# Designing a minibinder against PTS transporter subunit EIIB

The target was the PTS transporter subunit EIIB from Paenibacillus.

Target sequence: MNYDQLAKEILSRVGGIENVTSVVHCVTRLRFQLKDEGLAKTEELKNLSGVITVMQSGGQYQVVVGNEVPDVHKAITKIRKWSSDDEETLIPMTKKHPKETSSIVLLI

Starting binder: GSSSEKFEDLLEDAREAVKFIAEEVSKTDSKELKKAAKRVQKALKRVKKRKDLKEFHKLGEKFVKAAKKKGFDSAELKELEILLKFIR

The two are predicted to dock like this:
């Protein structure tokens, strides 16, 4: 599976990286906080190969990926870093970016 | 990050998946599936430690098998199968 492609397809359909306040993952789900959930294209997300379904609950926009969710989350984090690196970011970005880059909330 | 965080992540995903499945099963005419879904929900509510997942796993597998036999096929059933594999 191409996790980079799936991550790009998911991000575009949640309103782009600019619409993402944070994203974490659990065992099967990406859990987004979005600035505007109205920008999300829920039916298109449900139809993506690699997406099981989408749910909205408790102000959280949830994309169910399944087993591969850690890899997809890592790919999403990588895409955000590419965008940030347009500013010639040197090695220590900030103390807010832990080296493991797991379930920790992305700052936007 | 410890096994406690993964345990809580599993419970969070499982609770949401089972809640949706129970709602969808309630729309069917199957008394068998409705009863099986309630048992899964009750077992999940009783989980406080990782060892308590054994009954949830057992009842979850029985529910999945019954649901497939009756042609109940939802995305959340697929998610539940995945979650059950994490328990072993």
């Amino acid at each position: 599976m191409n996790y980079d492609q799936l991550a790009k397809e998911i991000l575009s359909r949640v309103g782009g990286i600019e619409n993402v306040t944070s994203v974490v993952h659990c065992v099967t789900r990406l859990r987004f906080q979005l600035k505007d959930e109205g920008l999300a294209k829920t039916e298109e997300l449900k139809n993506l190969s690699g997406v099981i379904t989408v749910m909205q609950s408790g102000g959280q926009y949830q994309v169910v990926v399944g087993n591969e969710v850690p890899d997809v989350h890592k790919a999403i984090t990588k895409i955000r870093k590419w965008s940030s690196d347009d500013e010639e970011t040197l090695i220590p970005m900030t103390k807010k970016h832990p080296k493991e880059t797991s379930s920790i909330v992305l700052l936007i | 990050g410890s096994s406690s965080e993964k345990f809580e992540d599993l419970l969070e995903d499982a609770r949401e998946a089972v809640k949706f499945i129970a709602e969808e099963v309630s729309k069917t005419d199957s008394k068998e599936l409705k009863k099986a879904a309630k048992r899964v929900q009750k077992a999940l509510k009783r989980v406080k430690k990782r060892k308590d997942l054994k009954e949830f796993h057992k009842l979850g597998e029985k529910f999945v098998k019954a649901a497939k036999k009756k042609g109940f096929d939802s995305a959340e059933l697929k998610e539940l199968e995945i979650l059950l594999k994490f328990i072993r």

All structures and binding effects here were predicted from modelled interfaces, and none was measured.

## Helix 4 and the target's strands

The first candidate made two replacements in the binder, S to L at position 26 and E to L at position 76, and predicted binding improved. Position 26 had no steady target contact in either form. On helix 4, L76 lay against target M55 as the glutamate had. Leucine is plausibly a better neighbour for a nonpolar methionine, though neither replacement was tested alone. This became the incumbent.

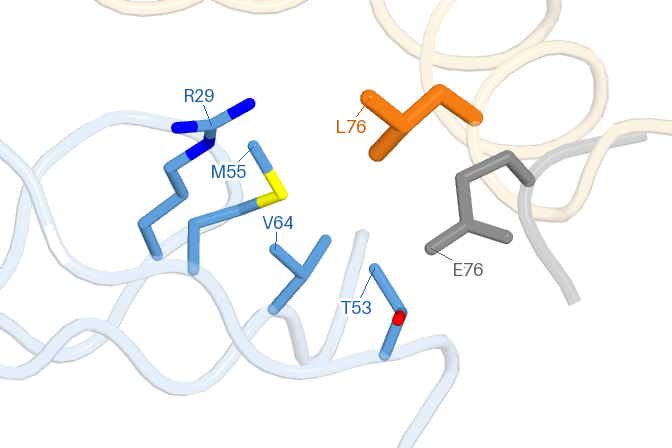
E to L at position 76, with the old side chain gray, the new one orange, and target R29, T53, M55 and V64 blue. Throughout, dashed lines are the polar contacts of just the one model drawn; the text goes by what most predictions agree on, which may be fewer bonds.

The model suggested that E to F at position 79 left affinity far lower. Binder E79 had hydrogen-bonded to target T28 and formed a salt bridge with R29. The ring touched target R29, M55 and V64, but that packing apparently could not make up for the lost polar bonds.

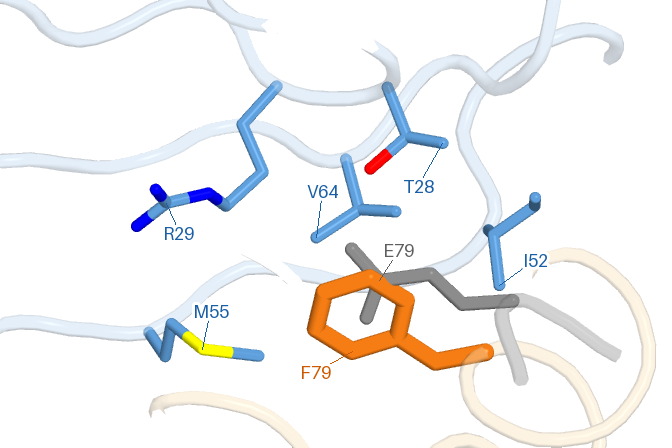
E to F at position 79, near target T28, R29, M55 and V64.

With L to I at position 76, predicted binding stayed about where it was. Isoleucine kept the contact with target M55 and added T53, suggesting that either aliphatic shape fitted. The incumbent kept L76.

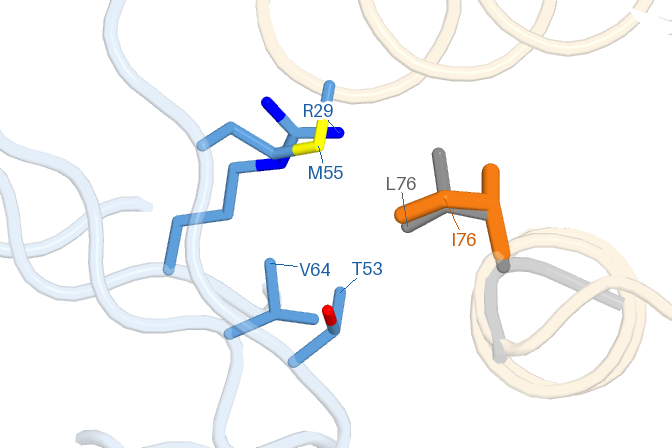
L to I at position 76, near target T53 and M55.

## Around target V27, R29 and R31

Against the incumbent, L to M at position 10 with F to Y at position 86 sharply lowered predicted affinity. Position 10 still only grazed target V27, while binder Y86 kept V27 and reached N67. These contacts did not explain the drop.

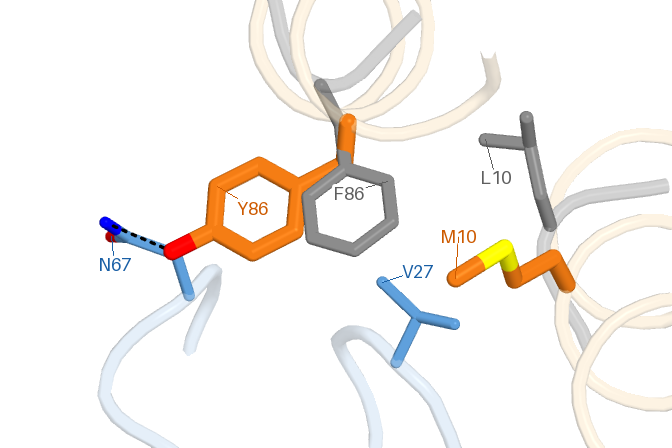
L to M at position 10 and F to Y at 86, near target V27 and N67.

The next candidate combined E to Q at position 5, E to K at 12, E to F at 16 and A to I at 17, and predicted binding declined steeply. It could not be placed reliably on the target. Binder E12 had paired with target R31, and E16 with R29 and R31, so the loss of complementary charge was a likely cause.

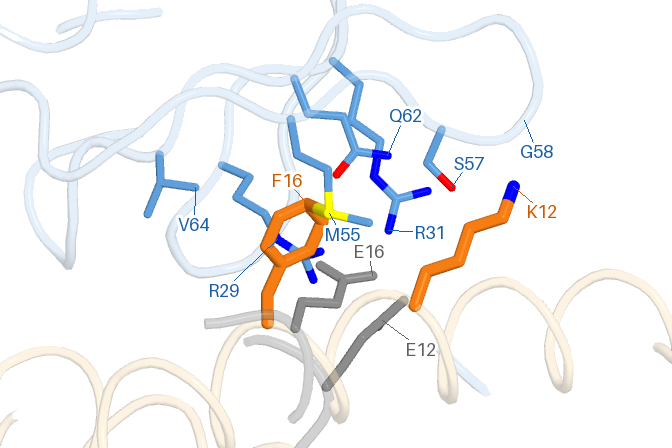
E to K at position 12 and E to F at 16, near target R29 and R31.

The model put affinity far lower for E to I at position 12, D to K at 13, E to R at 16 and E to D at 79. No dependable bound structure emerged. All the original acids had formed salt bridges with target R29 or R31, and positive side chains there would be expected to repel those arginines.

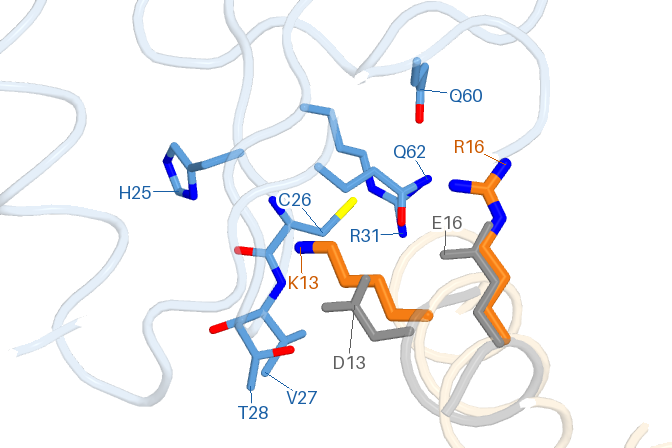
D to K at position 13 and E to R at 16, overlaid on the earlier pose near target T28 and R31.

## Helix 1 and the target's loops

When it came to E to W at position 12, predicted binding got better. The salt bridge to target R31 went, but the broad indole lay against target C26, R31, Q60, K96, H97 and P98, and binder D9 gained a salt bridge to target K95. Covering this surface was apparently worth more than the charge pair. W12 joined the incumbent.

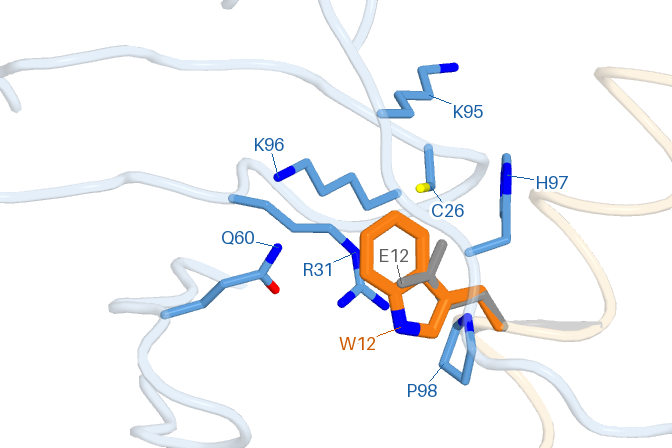
E to W at position 12, with the old binder overlaid on the new pose near target C26, R31, H97 and P98.

Relative to that new incumbent, E to K at position 8, W to Q at 12, D to E at 13 and F to K at 86 lowered predicted affinity. In a shifted pose, binder E13 kept hydrogen bonds to target V27 and T28, and K86 gained one to target N67. Q12, however, only brushed target R31, so losing the tryptophan's packing probably contributed.

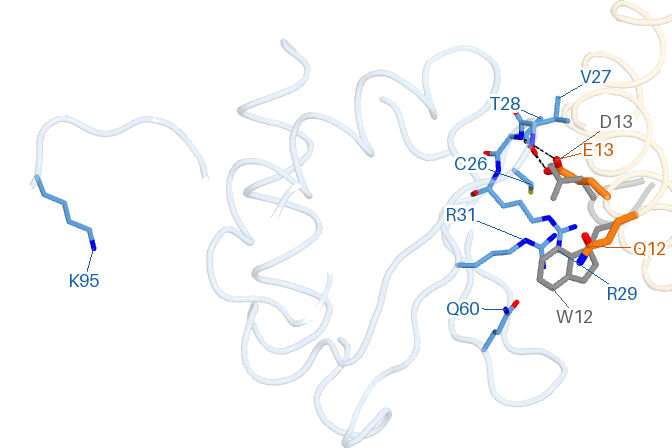
W to Q at position 12 and D to E at 13, near target V27, T28 and R31.

Another candidate carried D to L at position 9, L to F at 10, R to K at 15 and A to M at 17, and the predicted result was a large decline. The binder shifted, losing the bonds from position 9 to target K95 and H97 and from 15 to target E100. W12 also left target K96 and H97. The bulkier residues at 10 and 17 still hardly touched the target, apparently offering little in return.

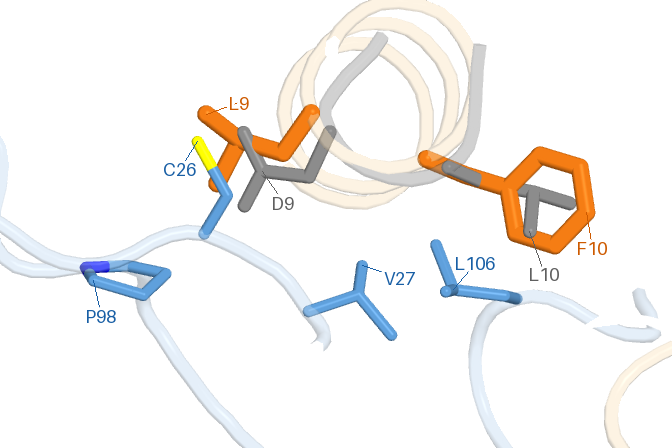
D to L at position 9 and L to F at 10, with the old binder overlaid on the new pose near target C26 and V27.

The model suggested that E to L at position 8 with D to V at 13 left affinity much lower. Binder D13 had hydrogen-bonded to the backbone of target V27 and T28 and paired with R31. A carboxylate suits backbone NH groups in a loop, whereas valine could only rest against target V27 and R29. The pose moved, and position 8 also lost target H97.

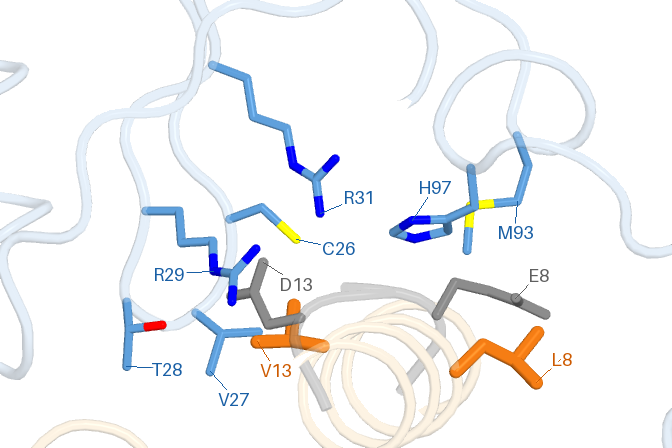
E to L at position 8 and D to V at 13, near target V27, T28 and H97.

With D to E at position 9 and F to L at 86, predicted binding got worse. Despite keeping its charge, binder E9 lost the bonds to target K95 and H97, hinting that length mattered. The smaller L86 scarcely reached target V27, and either loss could have been responsible.

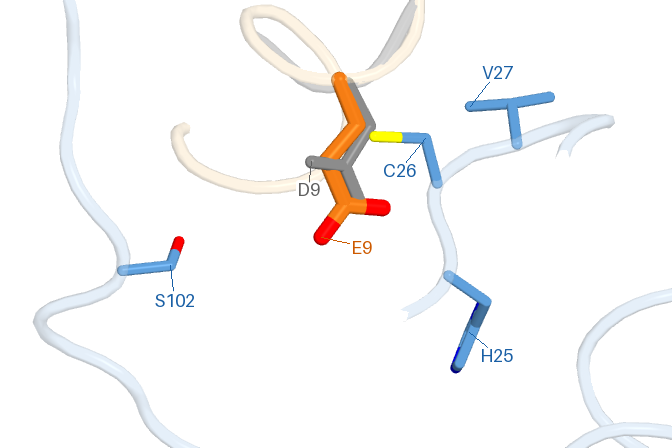
D to E at position 9, with the old binder overlaid on the new pose near target H25, C26 and V27.

K to L at position 19 kept predicted affinity near the incumbent's. Neither side chain engaged the target steadily, and binder W12 lost target K96 at no evident cost. K19 stayed.

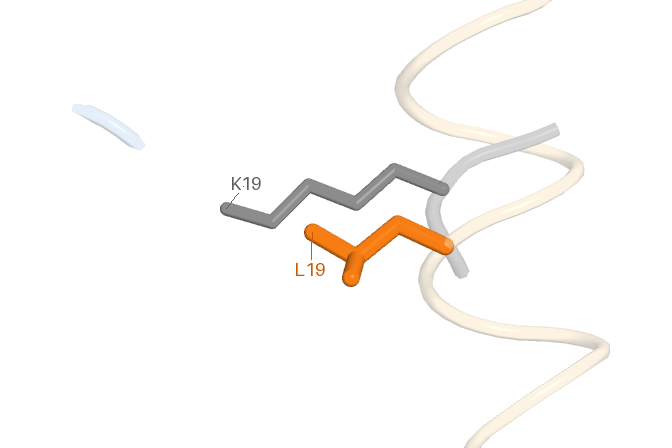
K to L at position 19, with no target residue close enough to draw.

Next came D to Y at position 13 and A to Y at 17, and predicted binding fell heavily. The model found no convincing placement. Large rings probably crowded the region around target R29, besides removing the carboxylate of binder D13.

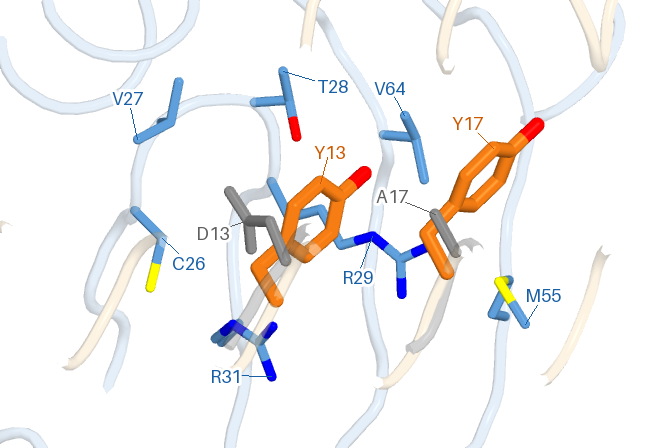
D to Y at position 13 and A to Y at 17, overlaid on the earlier pose near target T28 and R29.

## Both helices across the target's face

Modelled affinity was far lower after W to E at position 12, E to D at 16, K to L at 45 and L to T at 83. In a shifted pose, binder D16 preserved the glutamate's bonds and L45 reached target I104. E12 regained its salt bridge to target R31 but lacked much of the tryptophan's packing, while T83 lost target V27 and barely met T28. Those packing losses seemed the likeliest cause.

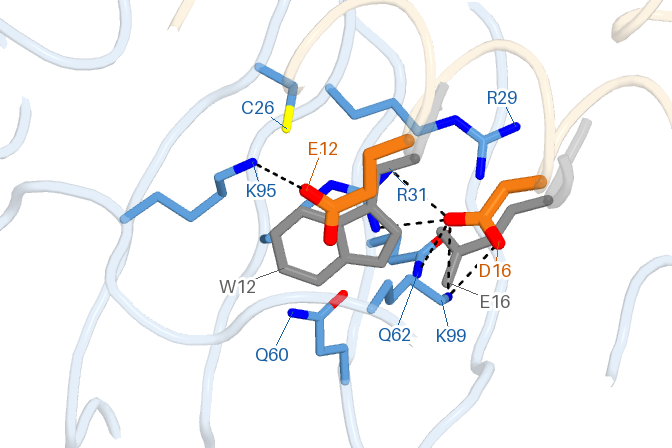
W to E at position 12 and E to D at 16, near target C26, R29, R31 and Q62.

As for E to D at position 16, V to I at 64, A to P at 75 and F to H at 86, predicted binding got better. Binder P75 added target I52 to its T53 contact, and H86 kept target V27 while hydrogen-bonding to N67. D16 held target R31 and Q62 but lost the R29 salt bridge, and binder I64 made no steady contact. The helix 4 gains may have helped, though K86 had also bonded to target N67 in a losing candidate. All four replacements entered the incumbent, with none separately creditable.

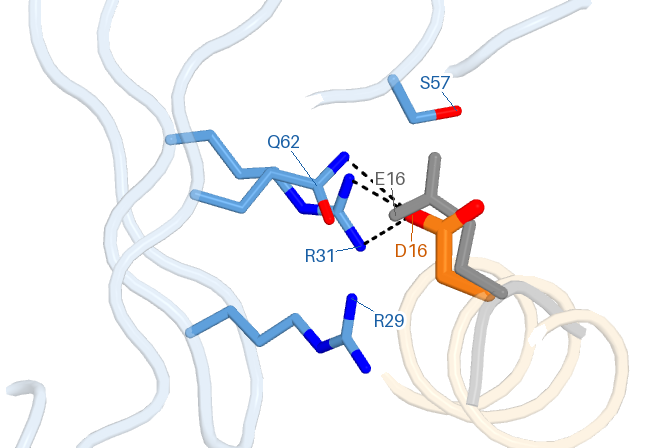
E to D at position 16, near target R29, R31, S57 and Q62.

From that baseline, W to E at position 12, D to V at 13, F to P at 20 and Q to L at 41 greatly lowered predicted affinity. The tryptophan's packing disappeared, as did the hydrogen bonds from position 13 to target V27 and T28. P20 still touched target M55 but may have strained helix 1, while position 41 stayed out of contact.

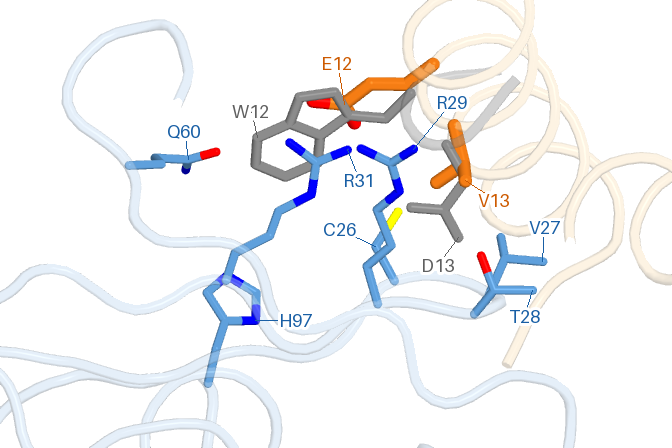
W to E at position 12 and D to V at 13, near target C26, V27, T28 and R31.

A further candidate paired D to T at position 16 with E to H at 79, giving a large predicted decline. The pose shifted, with binder T16 hydrogen-bonding to target R29 and E100, and H79 to target T28. Their predecessors' salt bridges to target R31 and R29 were gone, suggesting that hydrogen bonds alone could not replace negative charge.

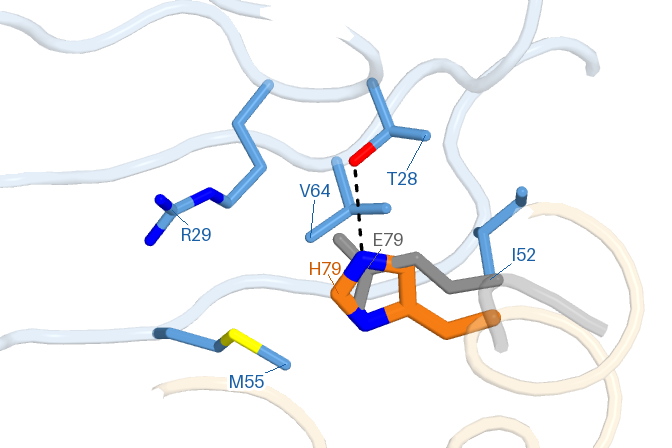
E to H at position 79, near target T28, R29, M55 and V64.

The model suggested that E to L at position 5, D to Y at 16, K to H at 19 and K to F at 45 left affinity lower. Binder L5 kept target K95, and H19 and F45 had no steady partners. Y16 spread across target R29, R31, S57 and Q62, which probably did not repay the aspartate's lost polar bonds.

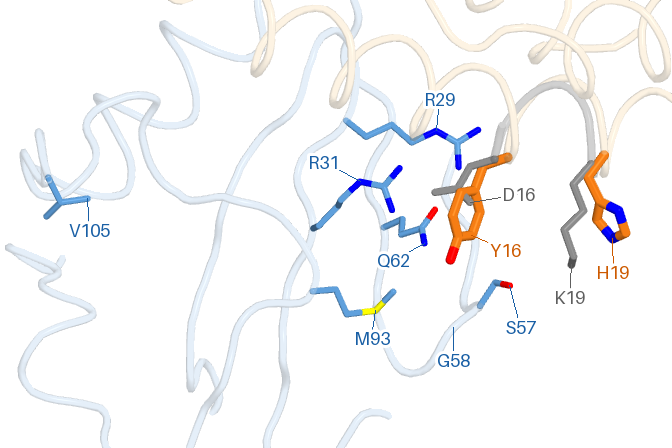
D to Y at position 16 and K to H at 19, near target R29, R31, S57 and Q62.

With F to Y at position 20, K to R at 48, L to P at 76 and E to K at 79, predicted binding got far worse. The bound arrangement was uncertain. Binder K79 reversed a charge that had paired with target R29, and P76 may have distorted helix 4.

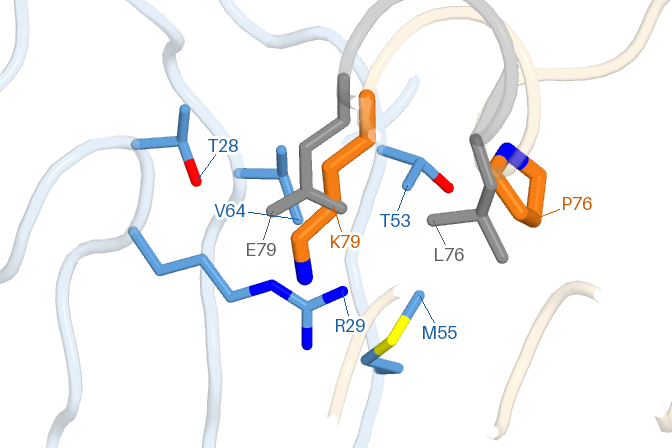
L to P at position 76 and E to K at 79, overlaid on the earlier pose near target T28, R29 and M55.

## The whole interface

The best design carried S to L at position 26, E to L at 76, E to W at 12, E to D at 16, V to I at 64, A to P at 75 and F to H at 86. Its interface was confidently modelled, and its predicted binding was far better than the starting binder's.

Final binder: GSSSEKFEDLLWDARDAVKFIAEEVLKTDSKELKKAAKRVQKALKRVKKRKDLKEFHKLGEKFIKAAKKKGFDSPLLKELEILLKHIR

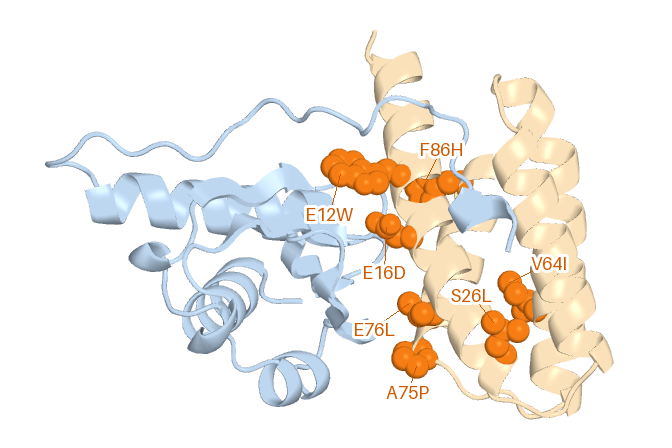
The final complex, with the target pale blue, the binder pale orange and side chains that differ from the start as orange spheres.

The predictions favored an acidic centre on the binder: D13 against the backbone of target V27 and T28, E79 facing target T28 and R29, and D or E at 16 facing target R31. Beside it, they favored tryptophan at 12, the only gain isolated to one replacement, and a short acid at 9 for target K95 and H97.

Around that centre, the preferred design packed F20 and an aliphatic residue at 76 against target M55, P75 against target I52 and T53, and L83 and H86 against target V27, although the evidence for these came mostly from combined replacements. The predictions disfavored candidates that neutralised or reversed the charge at 13, 16 or 79, gave up W12, or put proline at 20 or 76. Extra packing did not rescue any candidate that had lost one of those central acids.